The target is shufflon protein B from Enterobacteriaceae.

Target sequence: MATAQATGWRFPGATATCPTGKRVTGGGGICTSRTGYIWLTRSFPSANNSWSAACDTTEDQNGSITVYAICQ

Starting antibody Fv, with heavy chain (HC) and light chain (LC) each numbered sequentially: VH: EVQLVQSGAEVKKPGSSVKVSCKASGGSFSRLSSSWVRQAPGQGLEWMGVIYYITGIENYAQKFQGRVTITADESTSTAYMELSSLRSEDTAVYYCARRGRVPGTRRYAWYWGQGTLVTVSS VL: NFMLTQPHSVSESPGKTVTISCTRSSGSFGDKSVQWYQQRPGSAPTTVIYDGSYRLSGVPDRFSGSIDSSSNSASLTISGLKTEDEADYYCQSFDSDLDAYVFGGGTKLTVL

In silico complex, binder last:
């Protein structure tokens, strides 16, 4: 399993990329913010070996995302 | 659109407390944060604090820390601001402002109540 | 941590254009970090510009907002001034270090 993390204003997003020679077979993301106001808005395979996801905080704040790619 | 209706004007003595209400209605309003802002006569806008309804998280401007409490009642869509140990310089119009979704968009803006005059006189 | 500074007053004739500035004292404005509020005498504030440059529903397109990162300032521009535009105008931004909203001191617009 590969992971990626990001922090961003209103719309944090990240891409998790599988190790060389492996392909993505699934994925997901976890969104967190100071206020608890944050929602996962995108989650998808962005390449043969990558999973991308993003959040929306809906409030004036930074949010954080951890993206997971399941690799084979 | 979000509409906010505040409680009526109040006259208070120094040292007492006041509690102002702000009821939201109308539109596609979701439970988003509420702020309180005051304006002394002839003066500018001054942010007092915010509450995030879903989590109950609060934050207050340093100037009001210890004297202000912001609460909310989800069942009635009403926010409250209570200011204690009132002084004459607390004479002001108190506004609630709620973050709401702008119709036809995925963006959010403040919508304002009509204001509540609180007069503190000896 | 930062303050927002506005001119105390501005004036201009009907039909002309006015720009109201809002300067951030430290740090940088983000490109969607400023709101503008209009307050007519005796009335509550109303939102005219949010997220830097977006107009709230019902706000005429002669109102526009912008942010200039090189001068660390935001601007509210009102073209084709009308006497009904006479009001106080406030800028606002969020301080993420304090988790607090910050207002500018306000600008009185007089239309003569």
């Amino acid at each position: 399993m590969a992971t990626a993390q990001a922090t961003g204003w209103r719309f944090p997003g990240a891409t998790a990329t599988c190790p060389t020679g492996k392909r993505v077979t699934g994925g997901g993301g976890i969104c967190t913010s100071r206020t608890g106001y944050i929602w996962l808005t995108r989650s998808f395979p962005s390449a043969n070996n990558s999973w991308s996801a993003a959040c929306d905080t809906t409030e004036d704040q930074n949010g954080s995302i951890t993206v997971y790619a399941i690799c084979q | 659109e979000v509409q906010l209706v505040q409680s009526g004007a109040e006259v208070k003595k120094p040292g007492s407390s006041v509690k102002v209400s702000c009821k939201a209605s109308g539109g596609s309003f979701s439970r988003l944060s509420s702020s309180w802002v005051r304006q002394a006569p002839g003066q500018g806008l001054e942010w007092m604090g915010v509450i995030y309804y879903i989590t109950g998280i609060e934050n207050y401007a340093q100037k009001f820390q210890g004297r202000v409490t912001i609460t909310a009642d989800e069942s009635t869509s009403t926010a409250y601001m209570e200011l204690s140990s009132l002084r004459s310089e607390d004479t002001a119009v108190y506004y609630c402002a709620r973050r709401g979704r702008v119709p036809g968009t995925r963006r959010y803006a403040w919508y304002w109540g009509q204001g509540t005059l609180v007069t503190v006189s000896s | 941590n930062f303050m927002l500074t506005q001119p105390h007053s501005v004036s201009e004739s009907p039909g002309k254009t006015v720009t109201i500035s809002c300067t951030r004292s430290s740090g940088s404005f983000g490109d969607k970090s400023v709101q503008w509020y209009q307050q007519r005498p005796g009335s509550a504030p109303t939102t005219v510009i949010y997220d830097g440059s977006y107009r709230l529903s019902g706000v005429p397109d002669r109102f526009s907002g912008s942010i200039d990162s090189s001068s660390n300032s935001a601007s509210l521009t009102i073209s084709g001034l009308k006497t009904e535009d006479e009001a106080d105008y406030y800028c606002q931004s969020f301080d993420s270090d304090l988790d607090a909203y910050v207002f500018g001191g306000g600008t009185k617009l007089t239309v003569l």

All structures and binding outcomes described here are computed predictions, and none comes from an experiment.

## Variant 1

HC S33->H + HC T55->S scores below the starting design, which remains the parent, the best design so far. In the parent, HC S33 in CDR-H1 hydrogen-bonds to target E59, while HC T55 in CDR-H2 bonds to the backbone of target T35 and rests against target G36 and Y37. The variant cannot be placed reliably on the target. Histidine may be too bulky for the serine site, and serine lacks the threonine methyl group available for packing.

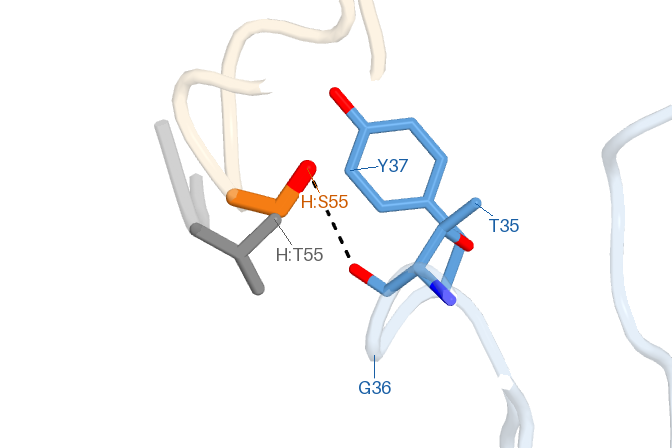
HC T55->S beside target T35, G36 and Y37, with the old side chain gray, the new one orange and target residues blue. These views use one predicted model apiece and draw its polar contacts as dashes; the text follows the consensus of the predictions, so the two can differ.

## Variant 2

HC L32->N + HC Y53->F is predicted to strengthen binding and becomes the parent. HC L32 in CDR-H1 only grazes target Y37, T58 and E59, whereas asparagine hydrogen-bonds to the target T58 backbone and to target E59, against which it also packs. HC F53 in CDR-H2 keeps the backbone hydrogen bond to target Y37, which needs no hydroxyl. An amide suited to this polar loop is the likelier source of the gain, although neither substitution is tested alone.

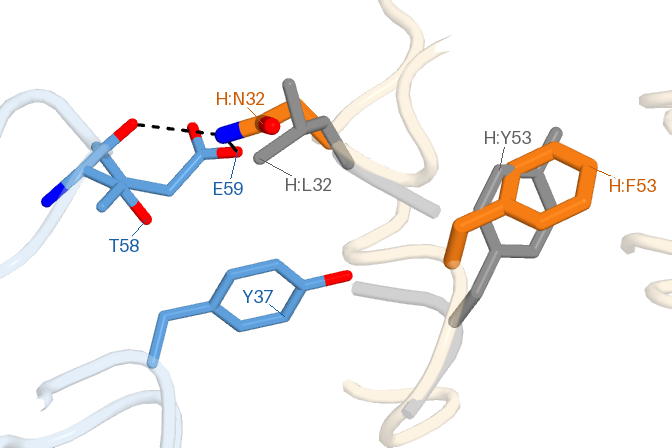
HC L32->N + HC Y53->F with target Y37, T58 and E59.

## Variant 3

HC N32->L + LC D99->E gives a predicted loss. Leucine gives up the hydrogen bonds to target T58 and E59, supporting a role for the amide. LC E99 in CDR-L3 retains the salt bridge to target R34 but not the packing. Elsewhere, HC Y52, F53 and I54 lose interactions with target Y37, and new contacts, including a salt bridge from LC D51 to target R10, apparently do not compensate.

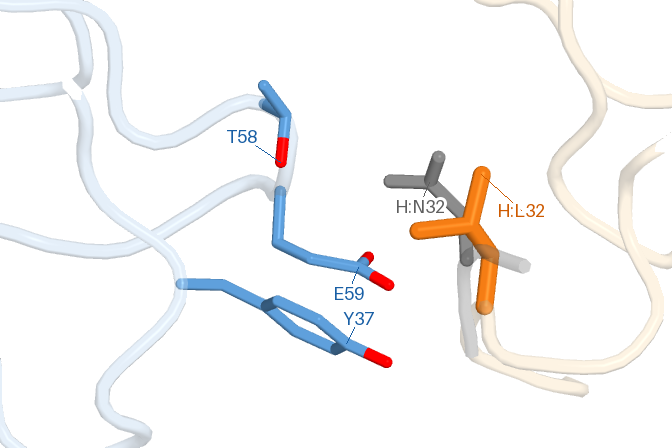
HC N32->L with target Y37, T58 and E59.

## Variant 4

HC R99->H + LC F94->Y is predicted to be highly damaging. In the parent, HC R99 in CDR-H3 forms salt bridges with target E59 and D60 and hydrogen-bonds to the target T58 backbone, while LC F94 in CDR-L3 lies against target D60. No dependable complex emerges for the variant. Histidine, shorter and mostly neutral, probably cannot span the acidic pair, though the added tyrosine hydroxyl may also interfere.

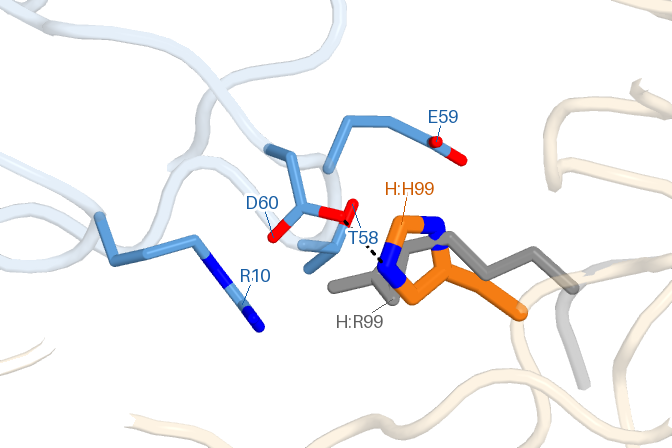
HC R99->H with target R10, T58, E59 and D60.

## Variant 5

HC R31->S + HC Y108->R scores far below the parent, and its binding mode is unresolved. HC R31 in CDR-H1 originally makes a backbone hydrogen bond to target Y37, which serine could in principle preserve. HC Y108 in CDR-H3 packs against target T58. Arginine there removes the ring and brings positive charge near target R10, a plausible but unisolated cause.

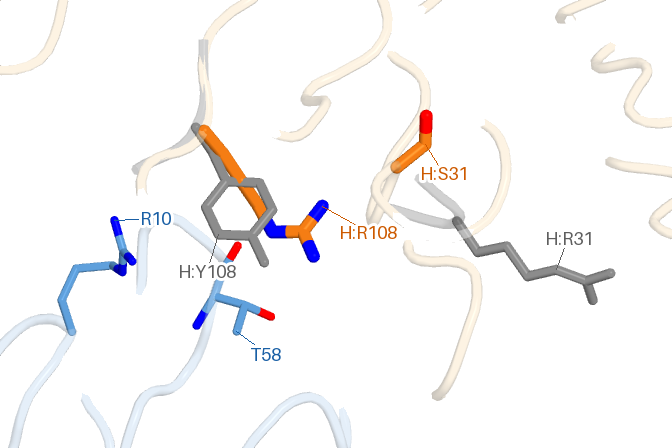
HC R31->S + HC Y108->R, superimposed on the parent's pose, with target R10 and T58.

## Variant 6

For HC N32->D + HC T55->I, the predicted loss is large. With no trustworthy model of the complex, interpretation rests on the parent's contacts. Aspartate lacks the amide donor that HC N32 offers to target T58 and E59, and it would put negative charge beside that glutamate. Isoleucine keeps the branching of HC T55 but has no hydroxyl for the target T35 backbone.

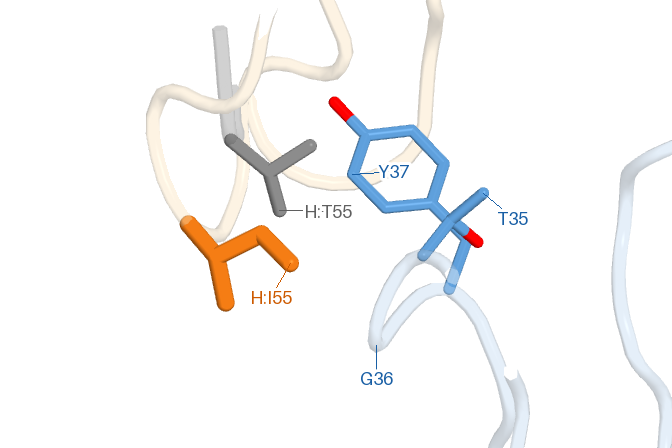
HC T55->I with target T35, G36 and Y37.

## Variant 7

HC S33->M + LC Y101->N is predicted to weaken binding sharply, and the variant finds no convincing position on the target. Both original residues engage the acidic loop: HC S33 hydrogen-bonds to target E59, and LC Y101 in CDR-L3 bonds to and packs against target D60. Methionine adds bulk without a hydroxyl, and asparagine is probably too short to reproduce the tyrosine contacts.

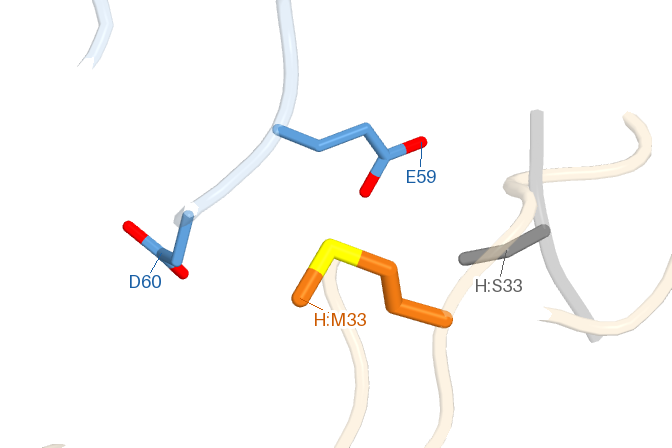
HC S33->M with target E59 and D60.

## Variant 8

HC I54->Y + HC R99->E produces a large predicted loss, leaving the docking uncertain. Glutamate reverses the charge that pairs with target E59 and D60, so repulsion is a likely factor, even though it would relieve the like-charge approach to target R10. Tyrosine may also fit poorly where HC I54 in CDR-H2 sits against target Y37 and makes a backbone hydrogen bond to it.

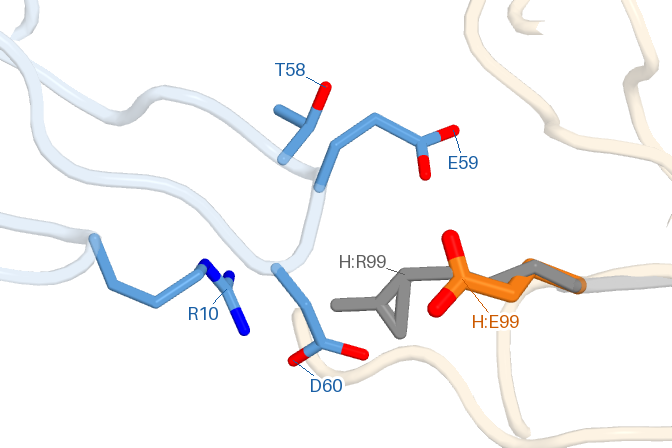
HC R99->E, superimposed on the parent's pose, with target R10, T58, E59 and D60.

## Variant 9

HC Y52->E + HC I54->M is predicted to diminish binding greatly. In the parent, HC Y52 in CDR-H2 lies across target T35, Y37 and E59, and HC I54 adds packing against target Y37. The variant has no reliable bound structure. Exchanging a broad ring for a carboxylate near target E59 probably costs packing and adds repulsion; the effect of the more flexible methionine cannot be separated.

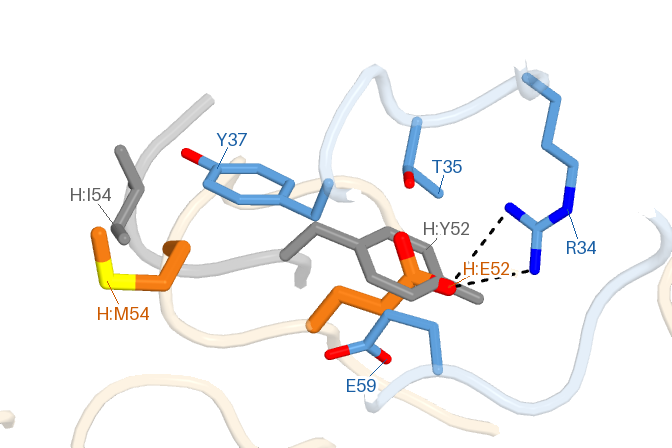
HC Y52->E + HC I54->M with target R34, T35, Y37 and E59.

## Variant 10

HC E58->T + LC D31->G yields a predicted gain, and both substitutions are carried forward. HC position 58 in CDR-H2 has no persistent target contact before or after. LC D31 in CDR-L1 also has none, but glycine makes a backbone hydrogen bond to target W9, and LC K32 now packs against that tryptophan. Glycine's flexibility may let the loop approach more closely, and removing acidic side chains may also help.

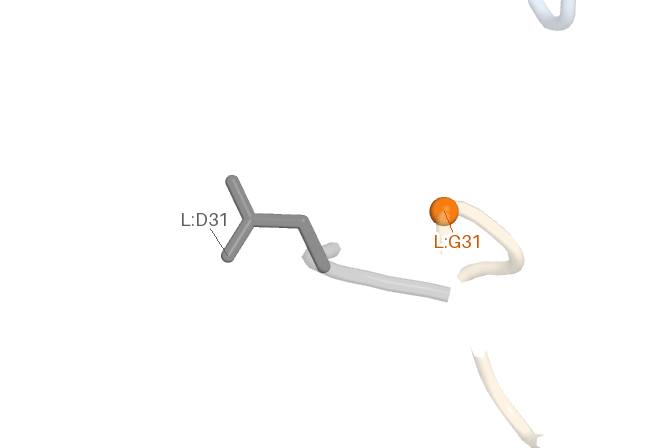
LC D31->G, with no target residue near enough to be drawn.

## Variant 11

HC N32->M + HC R99->Q scores far below the new parent and cannot be docked with confidence. Methionine cannot replace the hydrogen bonds from HC N32 to target T58 and E59. Glutamine can donate hydrogen bonds but lacks the charge for salt bridges with target E59 and D60. Both changes plausibly loosen the hold on the same loop.

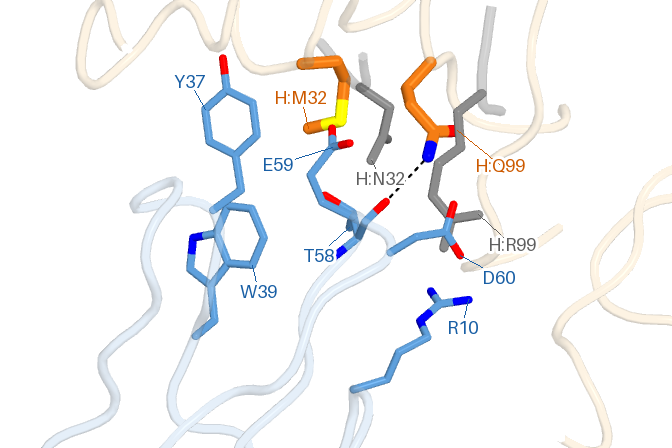
HC N32->M + HC R99->Q with target R10, Y37, W39, T58, E59 and D60.

## Variant 12

HC Y52->V + HC Y108->H is predicted to be severely damaging. In this parent, HC Y52 hydrogen-bonds to target R34 as well as covering target T35, Y37 and E59, and HC Y108 rests on target R10 and T58. The variant's own contacts cannot be assigned, but the smaller side chains probably leave these surfaces poorly covered.

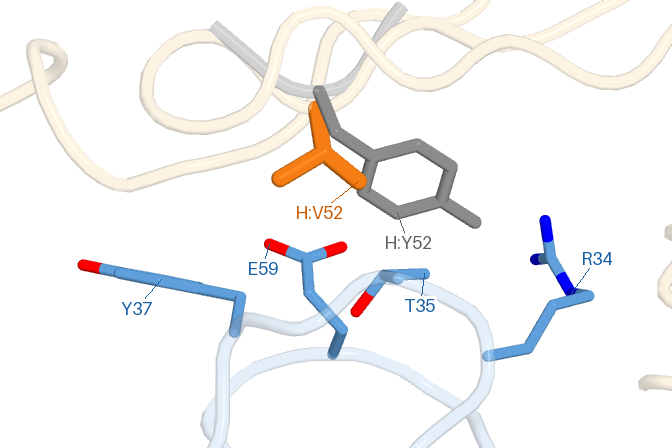
HC Y52->V with target R34, T35, Y37 and E59.

## Variant 13

HC I57->N + LC K32->I is predicted to weaken binding. In CDR-L1, isoleucine extends the lysine's packing from target W9 to target R10 and F11, and LC D51 gains a salt bridge to target R10. In CDR-H2, however, asparagine loses the contact with target T35, and HC T55 loses its bond to that residue's backbone and its packing against target Y37. These HC losses appear to outweigh the added LC contacts.

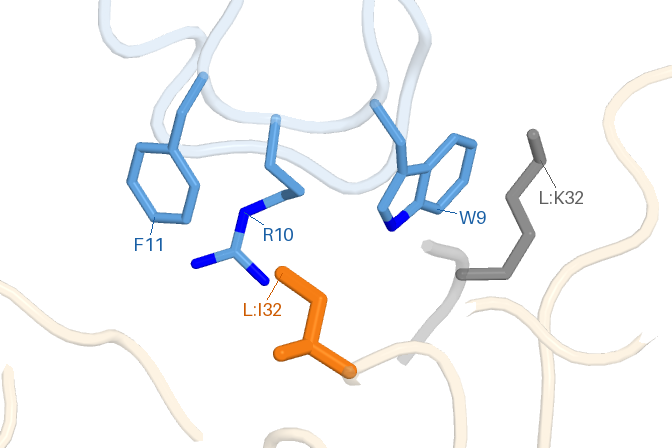
LC K32->I with target W9, R10 and F11, the parent superimposed on the variant's pose.

## Variant 14

With HC Y52->A + HC R106->M, a large loss is predicted, and no well-defined complex results. Alanine removes the ring and hydroxyl that engage target R34, T35, Y37 and E59. HC R106 in CDR-H3 contributes a backbone hydrogen bond to target R10, which methionine might retain. The missing tyrosine is the likelier cause, consistent with variants 9 and 12.

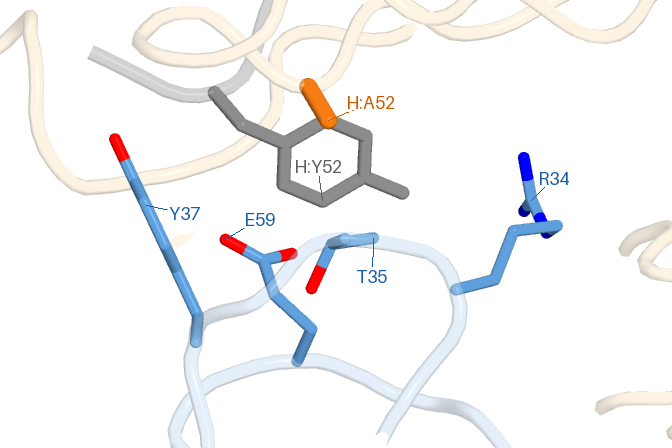
HC Y52->A with target R34, T35, Y37 and E59.

## Variant 15

HC F53->P + HC I57->V is predicted to boost binding greatly and becomes the parent. Valine preserves the packing against target T35. Proline loses the backbone hydrogen bond to target Y37 and only brushes that residue, while HC S30 replaces HC R31 as a backbone partner for it. These contacts do not explain so large a gain. Proline may stiffen CDR-H2 in a favorable shape, but its effect is not isolated.

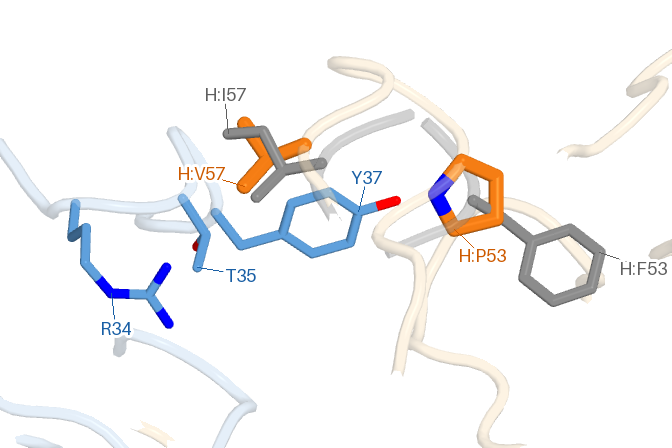
HC F53->P + HC I57->V with target R34, T35 and Y37.

## Variant 16

HC Y108->R + LC D99->E scores below this parent. Arginine still touches target T58, but packing against target R10 gives way to a close approach of positive charges. LC E99 keeps the salt bridge and packing with target R34. Elsewhere, LC G31 recovers a backbone bond to target W9 that the current parent lacks, while HC N32 loses its hydrogen bonds to target T58 and E59. Repulsion and these lost bonds may account for the decline.

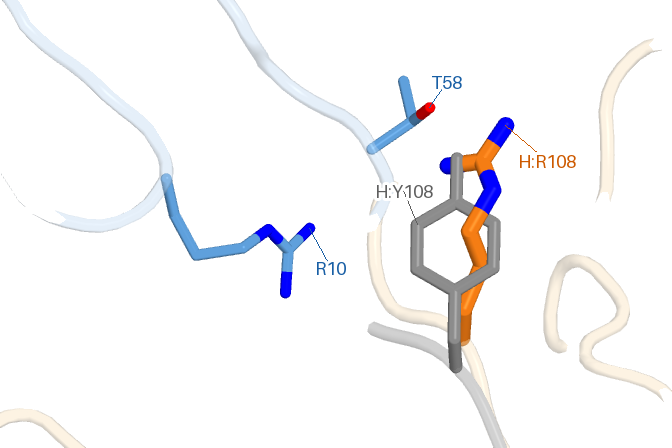
HC Y108->R with target R10 and T58.

## Variant 17

HC S30->W + HC V57->Q is predicted to diminish binding. Tryptophan in CDR-H1 finds no lasting contact, and the backbone bond to target Y37 passes from HC S30 back to HC R31. Glutamine still packs against target T35, and HC Y52 gains a hydrogen bond to target R34, but HC T55 no longer packs against target G36 and Y37. As in variant 13, a polar residue at HC position 57 may unsettle HC T55.

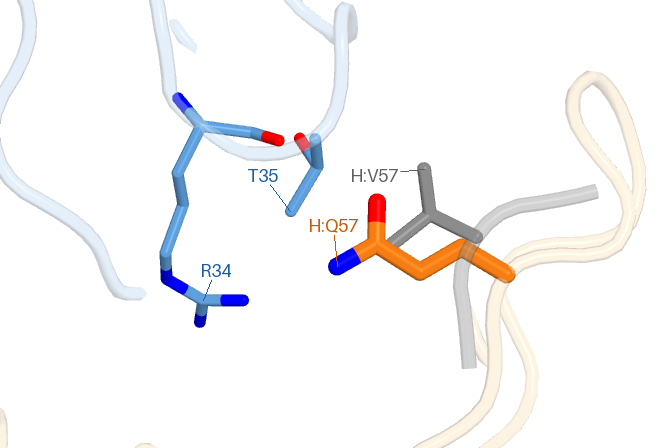
HC V57->Q with target R34 and T35.

## Final design and target preferences

Variant 15 is the best overall and scores far above the start. It carries HC L32->N + HC Y53->P + HC I57->V + HC E58->T + LC D31->G.

Final sequence: VH: EVQLVQSGAEVKKPGSSVKVSCKASGGSFSRNSSSWVRQAPGQGLEWMGVIYPITGVTNYAQKFQGRVTITADESTSTAYMELSSLRSEDTAVYYCARRGRVPGTRRYAWYWGQGTLVTVSS VL: NFMLTQPHSVSESPGKTVTISCTRSSGSFGGKSVQWYQQRPGSAPTTVIYDGSYRLSGVPDRFSGSIDSSSNSASLTISGLKTEDEADYYCQSFDSDLDAYVFGGGTKLTVL

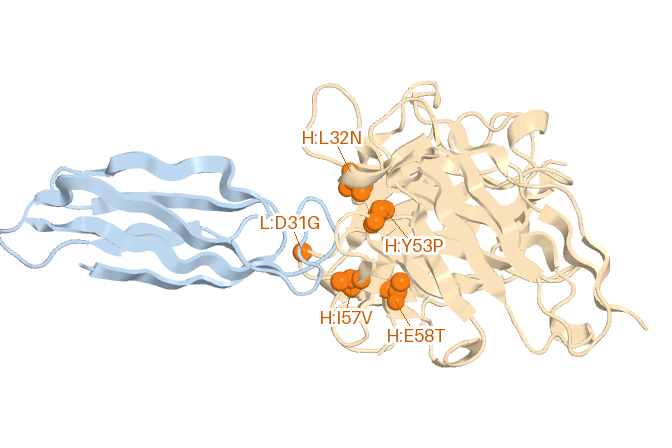
The final complex, with the target pale blue, the binder pale orange and side chains that differ from the start as orange spheres.

Because substitutions come in pairs, preferences at single positions are inferences. At the target's T58–D60 loop, the predictions favor positive charge surrounded by hydrogen-bond donors: arginine at HC 99, a neutral amide at HC 32, a small hydroxyl side chain at HC 33 and tyrosine at LC 101.

At the target's R34–Y37 loop, they favor close packing from HC Y52, I54 and T55, proline at HC 53 together with a compact hydrophobic residue at HC 57, and aspartate at LC 99 opposite target R34. Around target W9–F11, the favored arrangement has HC R106, HC Y108, LC K32 and LC F94 supplying packing, with glycine at LC 31.

The predictions disfavor neutralizing or reversing the charge of HC R99, placing acids beside target E59 or arginine at HC 108, removing the HC Y52 ring, enlarging HC S33, and introducing polar amides at HC 57.